# Reading a nanobody interface on glutaredoxin

A tryptophan on a strand, with charged helix residues nearby, marks this site on a glutaredoxin from Desulfovibrionaceae. The binder is a nanobody, with binding loops CDR1, CDR2 and CDR3. All structures and binding effects here are computed, and none is measured.

Target sequence: MRKHIDIVIWDSEADRLHAIERNLRVAMRNLGLFGGISCQSEPPLLGRMGLTGRVPVLEIDGLYWSRGHGRVFSPHECEELLARIMREDIPSPDQL

Starting nanobody: QVQLQESGGGLVQPGGSLRLSCAASGDFLNFFDTGWYRQSPGKQRELVATITVRGRTNHVYSVKGRFTISRENAKNAWYLQMNSLKPEDTGVYYCHAEDFLSDDSWGQGTQVTVSS

Predicted complex (target, then binder):
């Protein structure tokens, strides 16, 4: 059972960073998760990662998640994403 | 909002190979589950293979050992390598993706015909 998650928020816009962090903290509390939230906002680093036109982006376990350029992850979206990650990859049913 | 486009289908002889590709349009980076389905003449659409965002694969029994699904998360693309093709593999192949909100996206389909 996963209890710990570390999240990186990639974005250059401070208001979006604050909103997403708040939404993630609510989601983490609702799911009983602990962990750090960090922000990466420097334009040269965003460029090197290929994220400049894609932010805001969440990085979790080396995977990158987006809802579209300029779009803040809502509280519901944060909770759904984290819940899916907590359950690990769901095996696809065999179809025979 | 998200559009999936298949490519790589066609006519091939029994025993031949094809590689299907699915490309997702837009800035979306994060399908949780992706896969391939097919619809043979006179049958319902059926699952062929899936691959999760973490790379775990499942293949239906009839294609195990012959088909291999793979995925490039950075390109938002996934592929089906089809080897040792049989006439029964004939059908329209659809790529499929599910995001973390469980919303499904489907391609328009690409025809695969295995015939002499």
């Amino acid at each position: 059972m996963r209890k710990h998650i570390d999240i990186v928020i990639w974005d250059s816009e401070a208001d979006r960073l604050h909103a997403i962090e708040r939404n993630l903290r609510v989601a983490m509390r609702n799911l009983g998760l602990f962990g750090g939230i960090s922000c990466q906002s420097e334009p040269p680093l965003l460029g090197r990662m290929g994220l400049t036109g894609r932010v805001p982006v969440l990085e979790i376990d080396g995977l990158y998640w987006s809802r579209g350029h300029g779009r803040v992850f809502s509280p519901h979206e944060c909770e759904e994403l984290l819940a899916r990650i907590m359950r690990e990859d769901i095996p696809s049913p065999d179809q025979l | 909002q998200v559009q999936l486009q298949e490519s790589g289908g066609g006519l091939v002889q029994p025993g031949g190979s094809l590689r299907l590709s699915c490309a997702a349009s837009g800035d979306f980076l994060n399908f949780f589950d992706t896969g391939w389905y097919r619809q043979s003449p006179g049958k319902q659409r059926e699952l062929v293979a899936t691959i999760t965002v973490r790379g775990r694969t499942n293949h239906v029994y009839s294609v195990k050992g012959r088909f291999t699904i793979s995925r490039e998360n950075a390109k938002n693309a996934w592929y089906l390598q089809m080897n040792s093709l049989k006439p029964e593999d004939t059908g329209v192949y659809y790529c499929h993706a599910e995001d973390f909100l469980s919303d499904d996206s489907w391609g328009q389909g690409t025809q695969v015909t295995v015939s002499s």

Numbering is sequential along each chain. Changes are always in the nanobody, and residues not marked as the target's are the nanobody's. Each mutant is built on and compared with the running best, initially the starting design.

## Mutant 1

What does F28->W/F32->I do in CDR1?

Result: Predicted binding is improved, making this the running best. The larger W28 keeps contact with target S66 and adds R67. I32 retains target W65 and R84 but gives up E88, while D27 gains hydrogen bonds to target S66 and H69. Either change could be responsible.

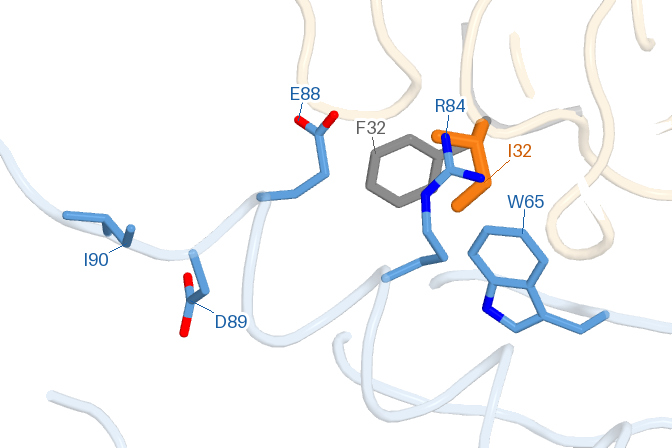
F32->I near target W65, R84 and E88, with the old side chain gray, the new one orange and target residues blue. The close-ups each come from a single predicted structure, whose polar contacts are dashed; the description keeps to bonds found in a majority of the models.

## Mutant 2

How does L29->M/D99->N, in CDR1 and CDR3, fare?

Result: The calculation favors it, and it becomes the running best. Flexible M29 keeps leucine's contacts with target R54, V57 and Y64 but leaves W65 and S66. Position 99 loses its faint contact with target R67 and R84. The nanobody repositions and N30 pairs backbones with target Y64, which may help.

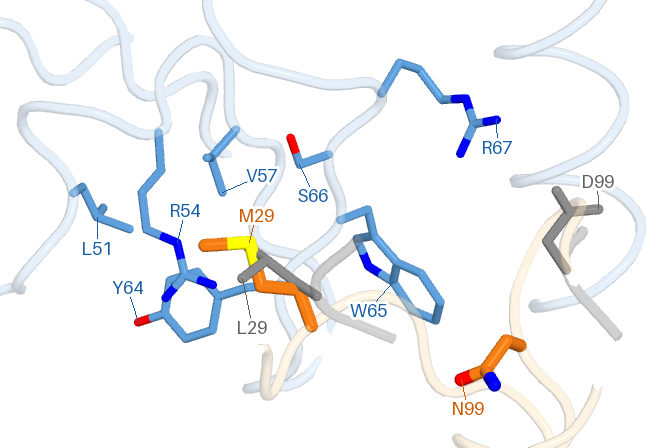
L29->M/D99->N with target R54, V57, Y64 and R67.

## Mutant 3

What follows from D33->N/N58->Q, in CDR1 and CDR2?

Result: Predicted binding is greatly reduced. N33 loses aspartate's marginal contact with target R84, and the longer Q58 newly reaches target I90. The nanobody shifts, taking M29 off target R54, V57 and Y64, possibly a poor trade.

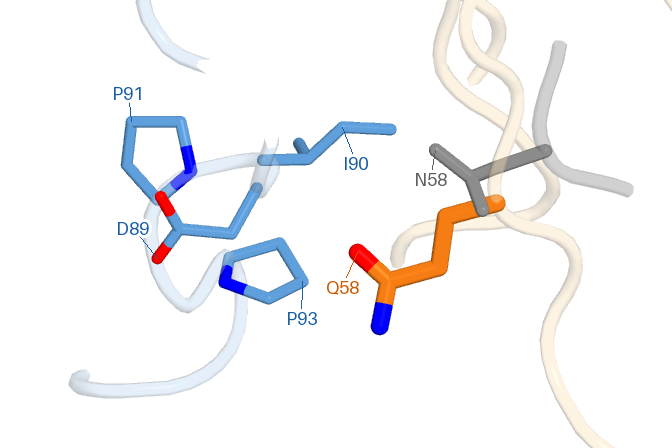
N58->Q near target D89, I90 and P91.

## Mutant 4

What about tyrosines in CDR2 and CDR3, R54->Y/F100->Y?

Result: The calculation disfavors this mutant. Y54 hydrogen-bonds to target D61 but cannot replace arginine's salt bridge there. Y100 keeps target W65, E80 and L81 and adds R84, while losing R67 and E77. The missing charge or the added hydroxyl at 100 could be at fault.

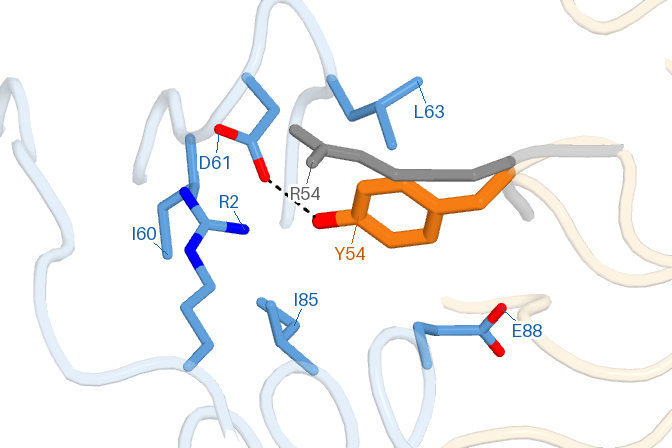
R54->Y near target D61, L63 and I85, with the old binder overlaid on the new pose.

## Mutant 5

Does N58->Q/D104->S, in CDR2 and CDR3, matter?

Result: It is strongly disfavored by the calculation. Neither position has a stable target contact before or after, so direct contacts do not explain this. Elsewhere, V53 leaves target I85, and nanobody R54 nears the like-charged target R2.

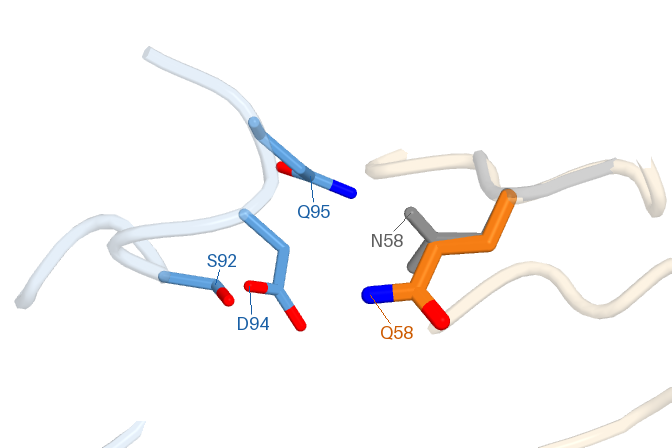
N58->Q with target S92, D94 and Q95, the old binder overlaid on the new pose.

## Mutant 6

How does F31->P/R54->G, in CDR1 and CDR2, compare?

Result: Predicted binding is sharply reduced. P31 loses phenylalanine's light contact with target L63 and W65. Glycine, having no side chain, forfeits the salt bridge to target D61. Both changes also alter backbone flexibility, perhaps contributing to the shifted pose.

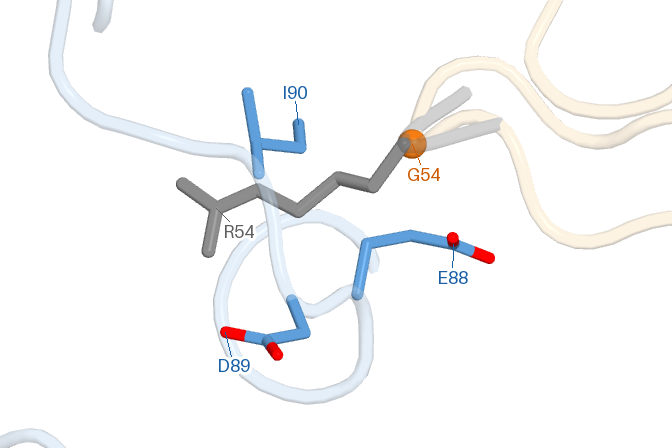
R54->G near target E88, D89 and I90, with the old binder overlaid on the new pose.

## Mutant 7

What happens with M29->A/E98->Q, in CDR1 and CDR3?

Result: Predicted binding is reduced. Short A29 no longer reaches target R54, V57 or Y64, and neutral Q98 merely grazes target R84, where glutamate forms a salt bridge. Either loss is a plausible cause.

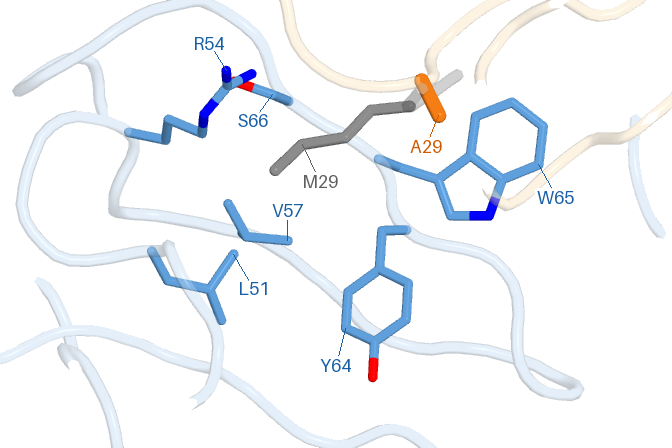
M29->A with target R54, V57 and Y64.

## Mutant 8

How do aromatics in CDR1 and CDR2, N30->Y/R54->W, perform?

Result: The pair is disfavored by the calculation. Y30 lies against target L63, Y64 and W65, without asparagine's hydrogen bonds to the target's Y64 and S66 backbone. W54 trades the salt bridge with target D61 for contact with I85 and E88. Ring packing apparently fails to compensate for these polar bonds.

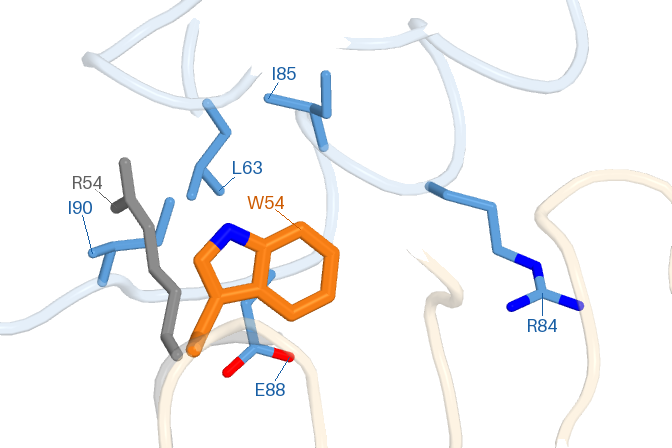
R54->W near target L63, I85 and E88, with the old binder overlaid on the new pose.

## Mutant 9

What is the effect of W28->V/F100->N, in CDR1 and CDR3?

Result: The calculation strongly disfavors it. No reliable pose emerges, so the new contacts are unknown. In the running best, W28 rests on target R54 and Y64, and F100 on target W65, R67, E77, E80 and L81. Removing both rings probably costs substantial buried surface.

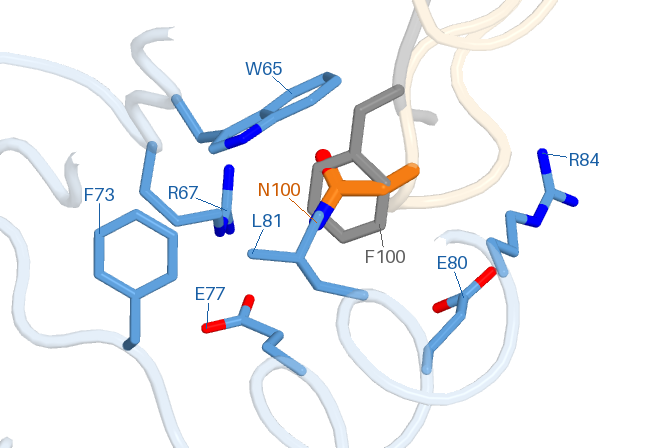
F100->N with target W65, R67, E77 and L81.

## Mutant 10

Where does M29->Y/R54->E, in CDR1 and CDR2, lead?

Result: Predicted binding is greatly reduced. Y29 leaves methionine's patch of target R54, V57 and Y64 and pairs backbones with target S66. E54 loses the salt bridge to target D61 and only brushes L96. Repulsion between the two acids may contribute to the altered pose.

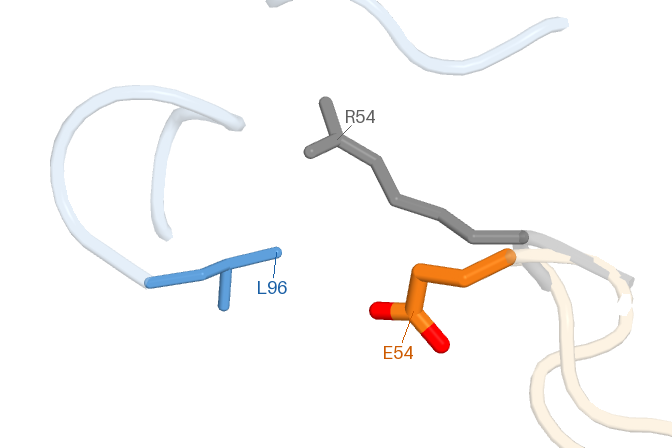
R54->E near target L96, with the old binder overlaid on the new pose.

## Mutant 11

How is N30->F/R54->Y, in CDR1 and CDR2, judged?

Result: The calculation disfavors it. F30 exchanges hydrogen bonds to the target backbone for packing on target L63 and Y64. Y54 again offers target D61 a hydrogen bond without a charge, and E98 loses its salt bridge to target R84. Lost polar pairing is a likely cost.

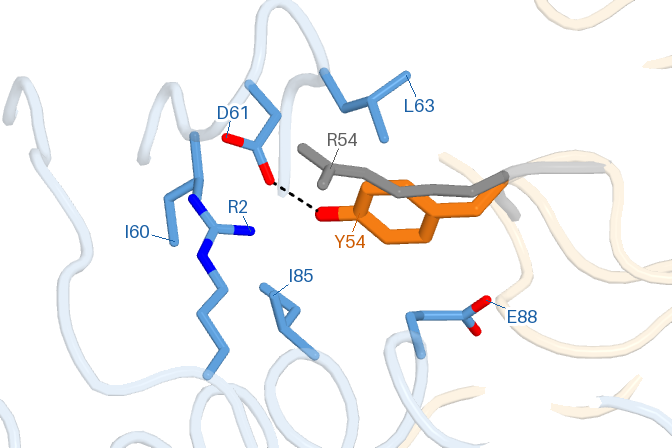
R54->Y beside target D61, L63 and E88, with the old binder overlaid on the new pose.

## Mutant 12

What comes of D33->N/D104->S, in CDR1 and CDR3?

Result: Predicted binding is improved, and this becomes the running best. Neither new residue holds a target contact, and only D33's weak touch on target R84 disappears, so any benefit seems indirect. As the pose adjusts, D27 engages target S66 and G68, and W28 moves from target Y64 to R67. Each change fares badly alongside N58->Q, casting suspicion on that glutamine.

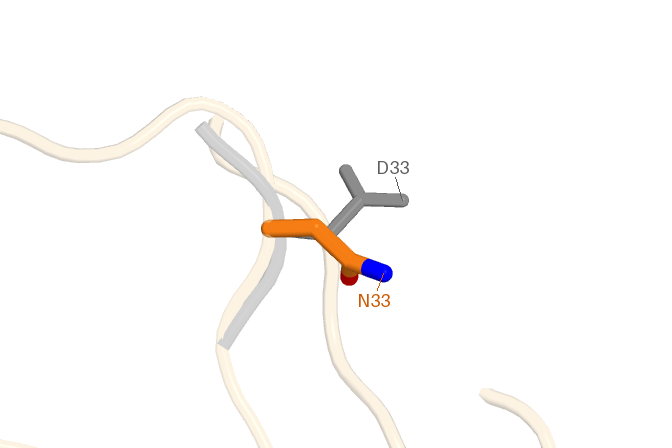
D33->N, with the old binder overlaid on the new pose and no target residue close enough to draw.

## Mutant 13

What does D27->G/L101->Y do in CDR1 and CDR3?

Result: This mutant is strongly disfavored by the calculation. G27 loses the backbone hydrogen bond to target S66 and the contact with G68. Y101 leaves leucine's place on target E77 and E80 to hydrogen-bond with R67. M29 also slips off target L51 and R54, suggesting wider disruption of CDR1.

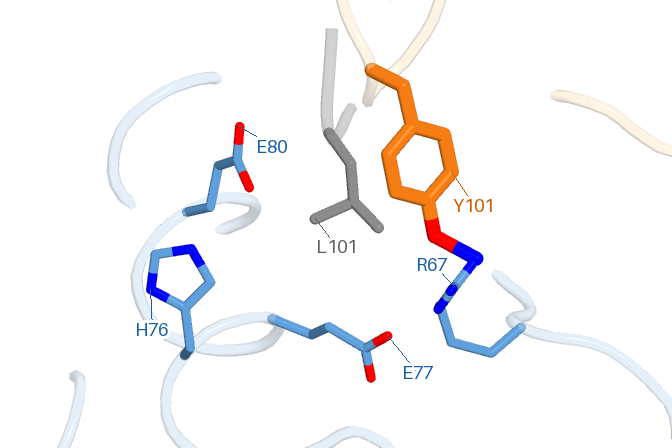
L101->Y near target R67, E77 and E80.

## Mutant 14

And D27->N/L101->K at the same positions?

Result: Predicted binding is sharply reduced. K101 stays on target E77 and adds a salt bridge to E80, but N27 loses target S66 and G68, and F100 leaves target W65. An attractive charge pair apparently cannot offset those losses.

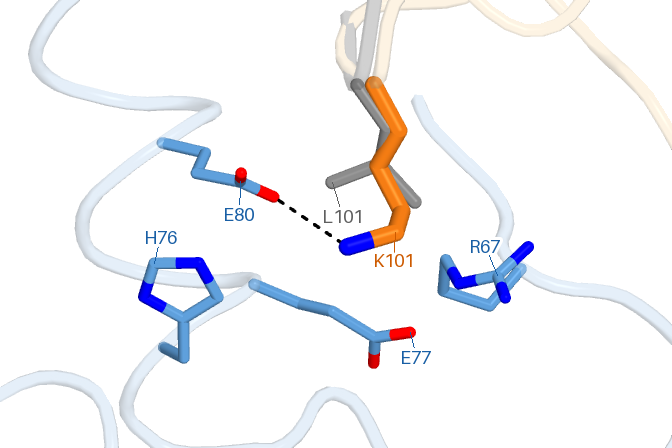
L101->K near target E77 and E80.

## Mutant 15

How does F31->D/S102->L, in CDR1 and CDR3, turn out?

Result: The calculation strongly disfavors it, and finds no dependable pose. Leucine lacks the hydroxyl with which S102 can hydrogen-bond to target R84. F31 only skims target W65, so any harm from aspartate might come through loop shape.

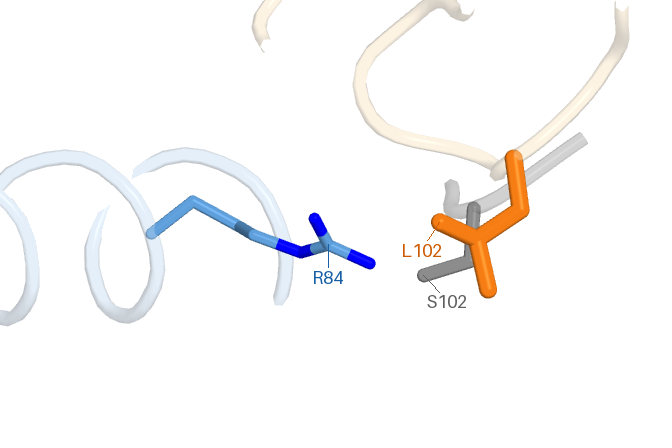
S102->L with target R84.

## Mutant 16

What follows from T52->V/E98->Y, in CDR2 and CDR3?

Result: Predicted binding is greatly reduced. Neither new residue keeps a target contact: V52 loses threonine's hold on target E88, and Y98 the salt bridge to target R84. As in mutant 7, removing this acid may be costly, though it never changes alone.

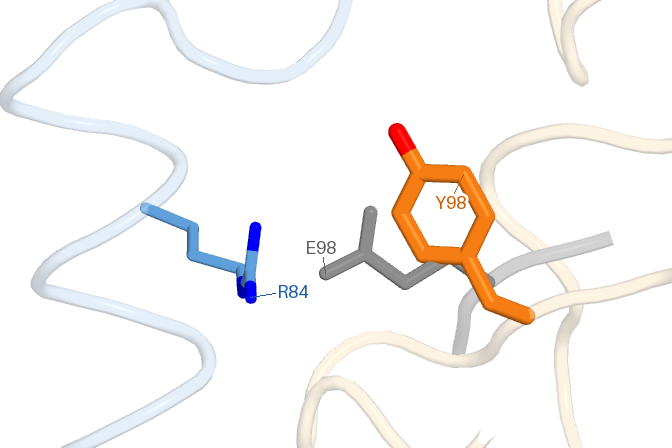
E98->Y with target R84.

## Mutant 17

How does M29->L/N30->F fare in CDR1?

Result: It is heavily disfavored by the calculation. L29 touches only target S66, giving up L51, R54 and V57. F30 packs on target L63, Y64 and W65 but drops the hydrogen bond to the Y64 backbone. D27 also detaches, suggesting a poorer fit along the loop.

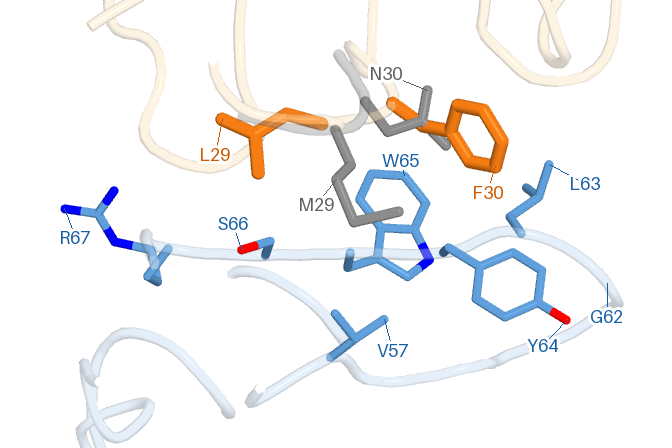
M29->L/N30->F with target V57, L63, Y64, W65 and S66.

## Mutant 18

What about M29->L/I32->F, restoring two starting CDR1 residues?

Result: Predicted binding is greatly reduced. L29 gains target Y64 but loses L51 and the backbone bond to S66. F32 extends beyond target W65 and R84 to L81, I85 and E88, while F100 loses target W65. The two rings may compete, although the starting design accommodates both.

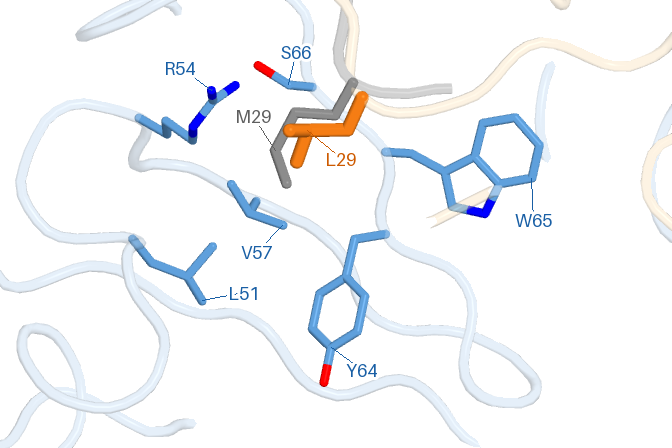
M29->L with target L51, R54, V57 and S66.

## The best design

Mutant 12 is the overall best, carrying F28->W/L29->M/F32->I/D33->N/D99->N/D104->S. Its predicted binding is greatly improved over the start, and its interface is modelled with confidence.

Final nanobody: QVQLQESGGGLVQPGGSLRLSCAASGDWMNFINTGWYRQSPGKQRELVATITVRGRTNHVYSVKGRFTISRENAKNAWYLQMNSLKPEDTGVYYCHAENFLSDSSWGQGTQVTVSS

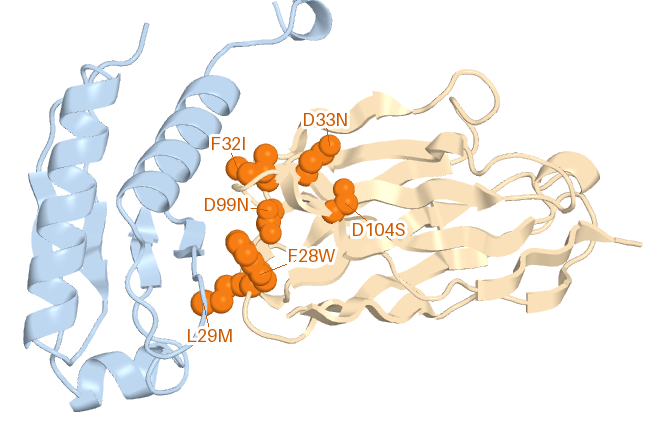
The final complex, with the target pale blue, the binder pale orange and side chains that differ from the start as orange spheres.

## What this target wants

Changes come in pairs, so individual preferences remain inferences. The predictions favor nonpolar cover around target W65 from I32, V53 and F100, with L101 against target E77 and E80. In CDR1, they favor aromatic W28 on target R67, flexible M29 against target L51, R54 and V57, and D27 and N30 hydrogen-bonding along the target's Y64 to S66 stretch.

They also favor complementary polar partners: arginine at 54 for target D61 and D89, R56 for target E88, and E98 and S102 for target R84. Neutral residues appear acceptable at 33, 99 and 104.

The predictions argue against replacing nanobody R54, E98, D27 or M29, placing a ring at 30, removing both rings at 28 and 100, or introducing glutamine at 58. Extra packing or a new salt bridge is not favored when established contacts disappear with it.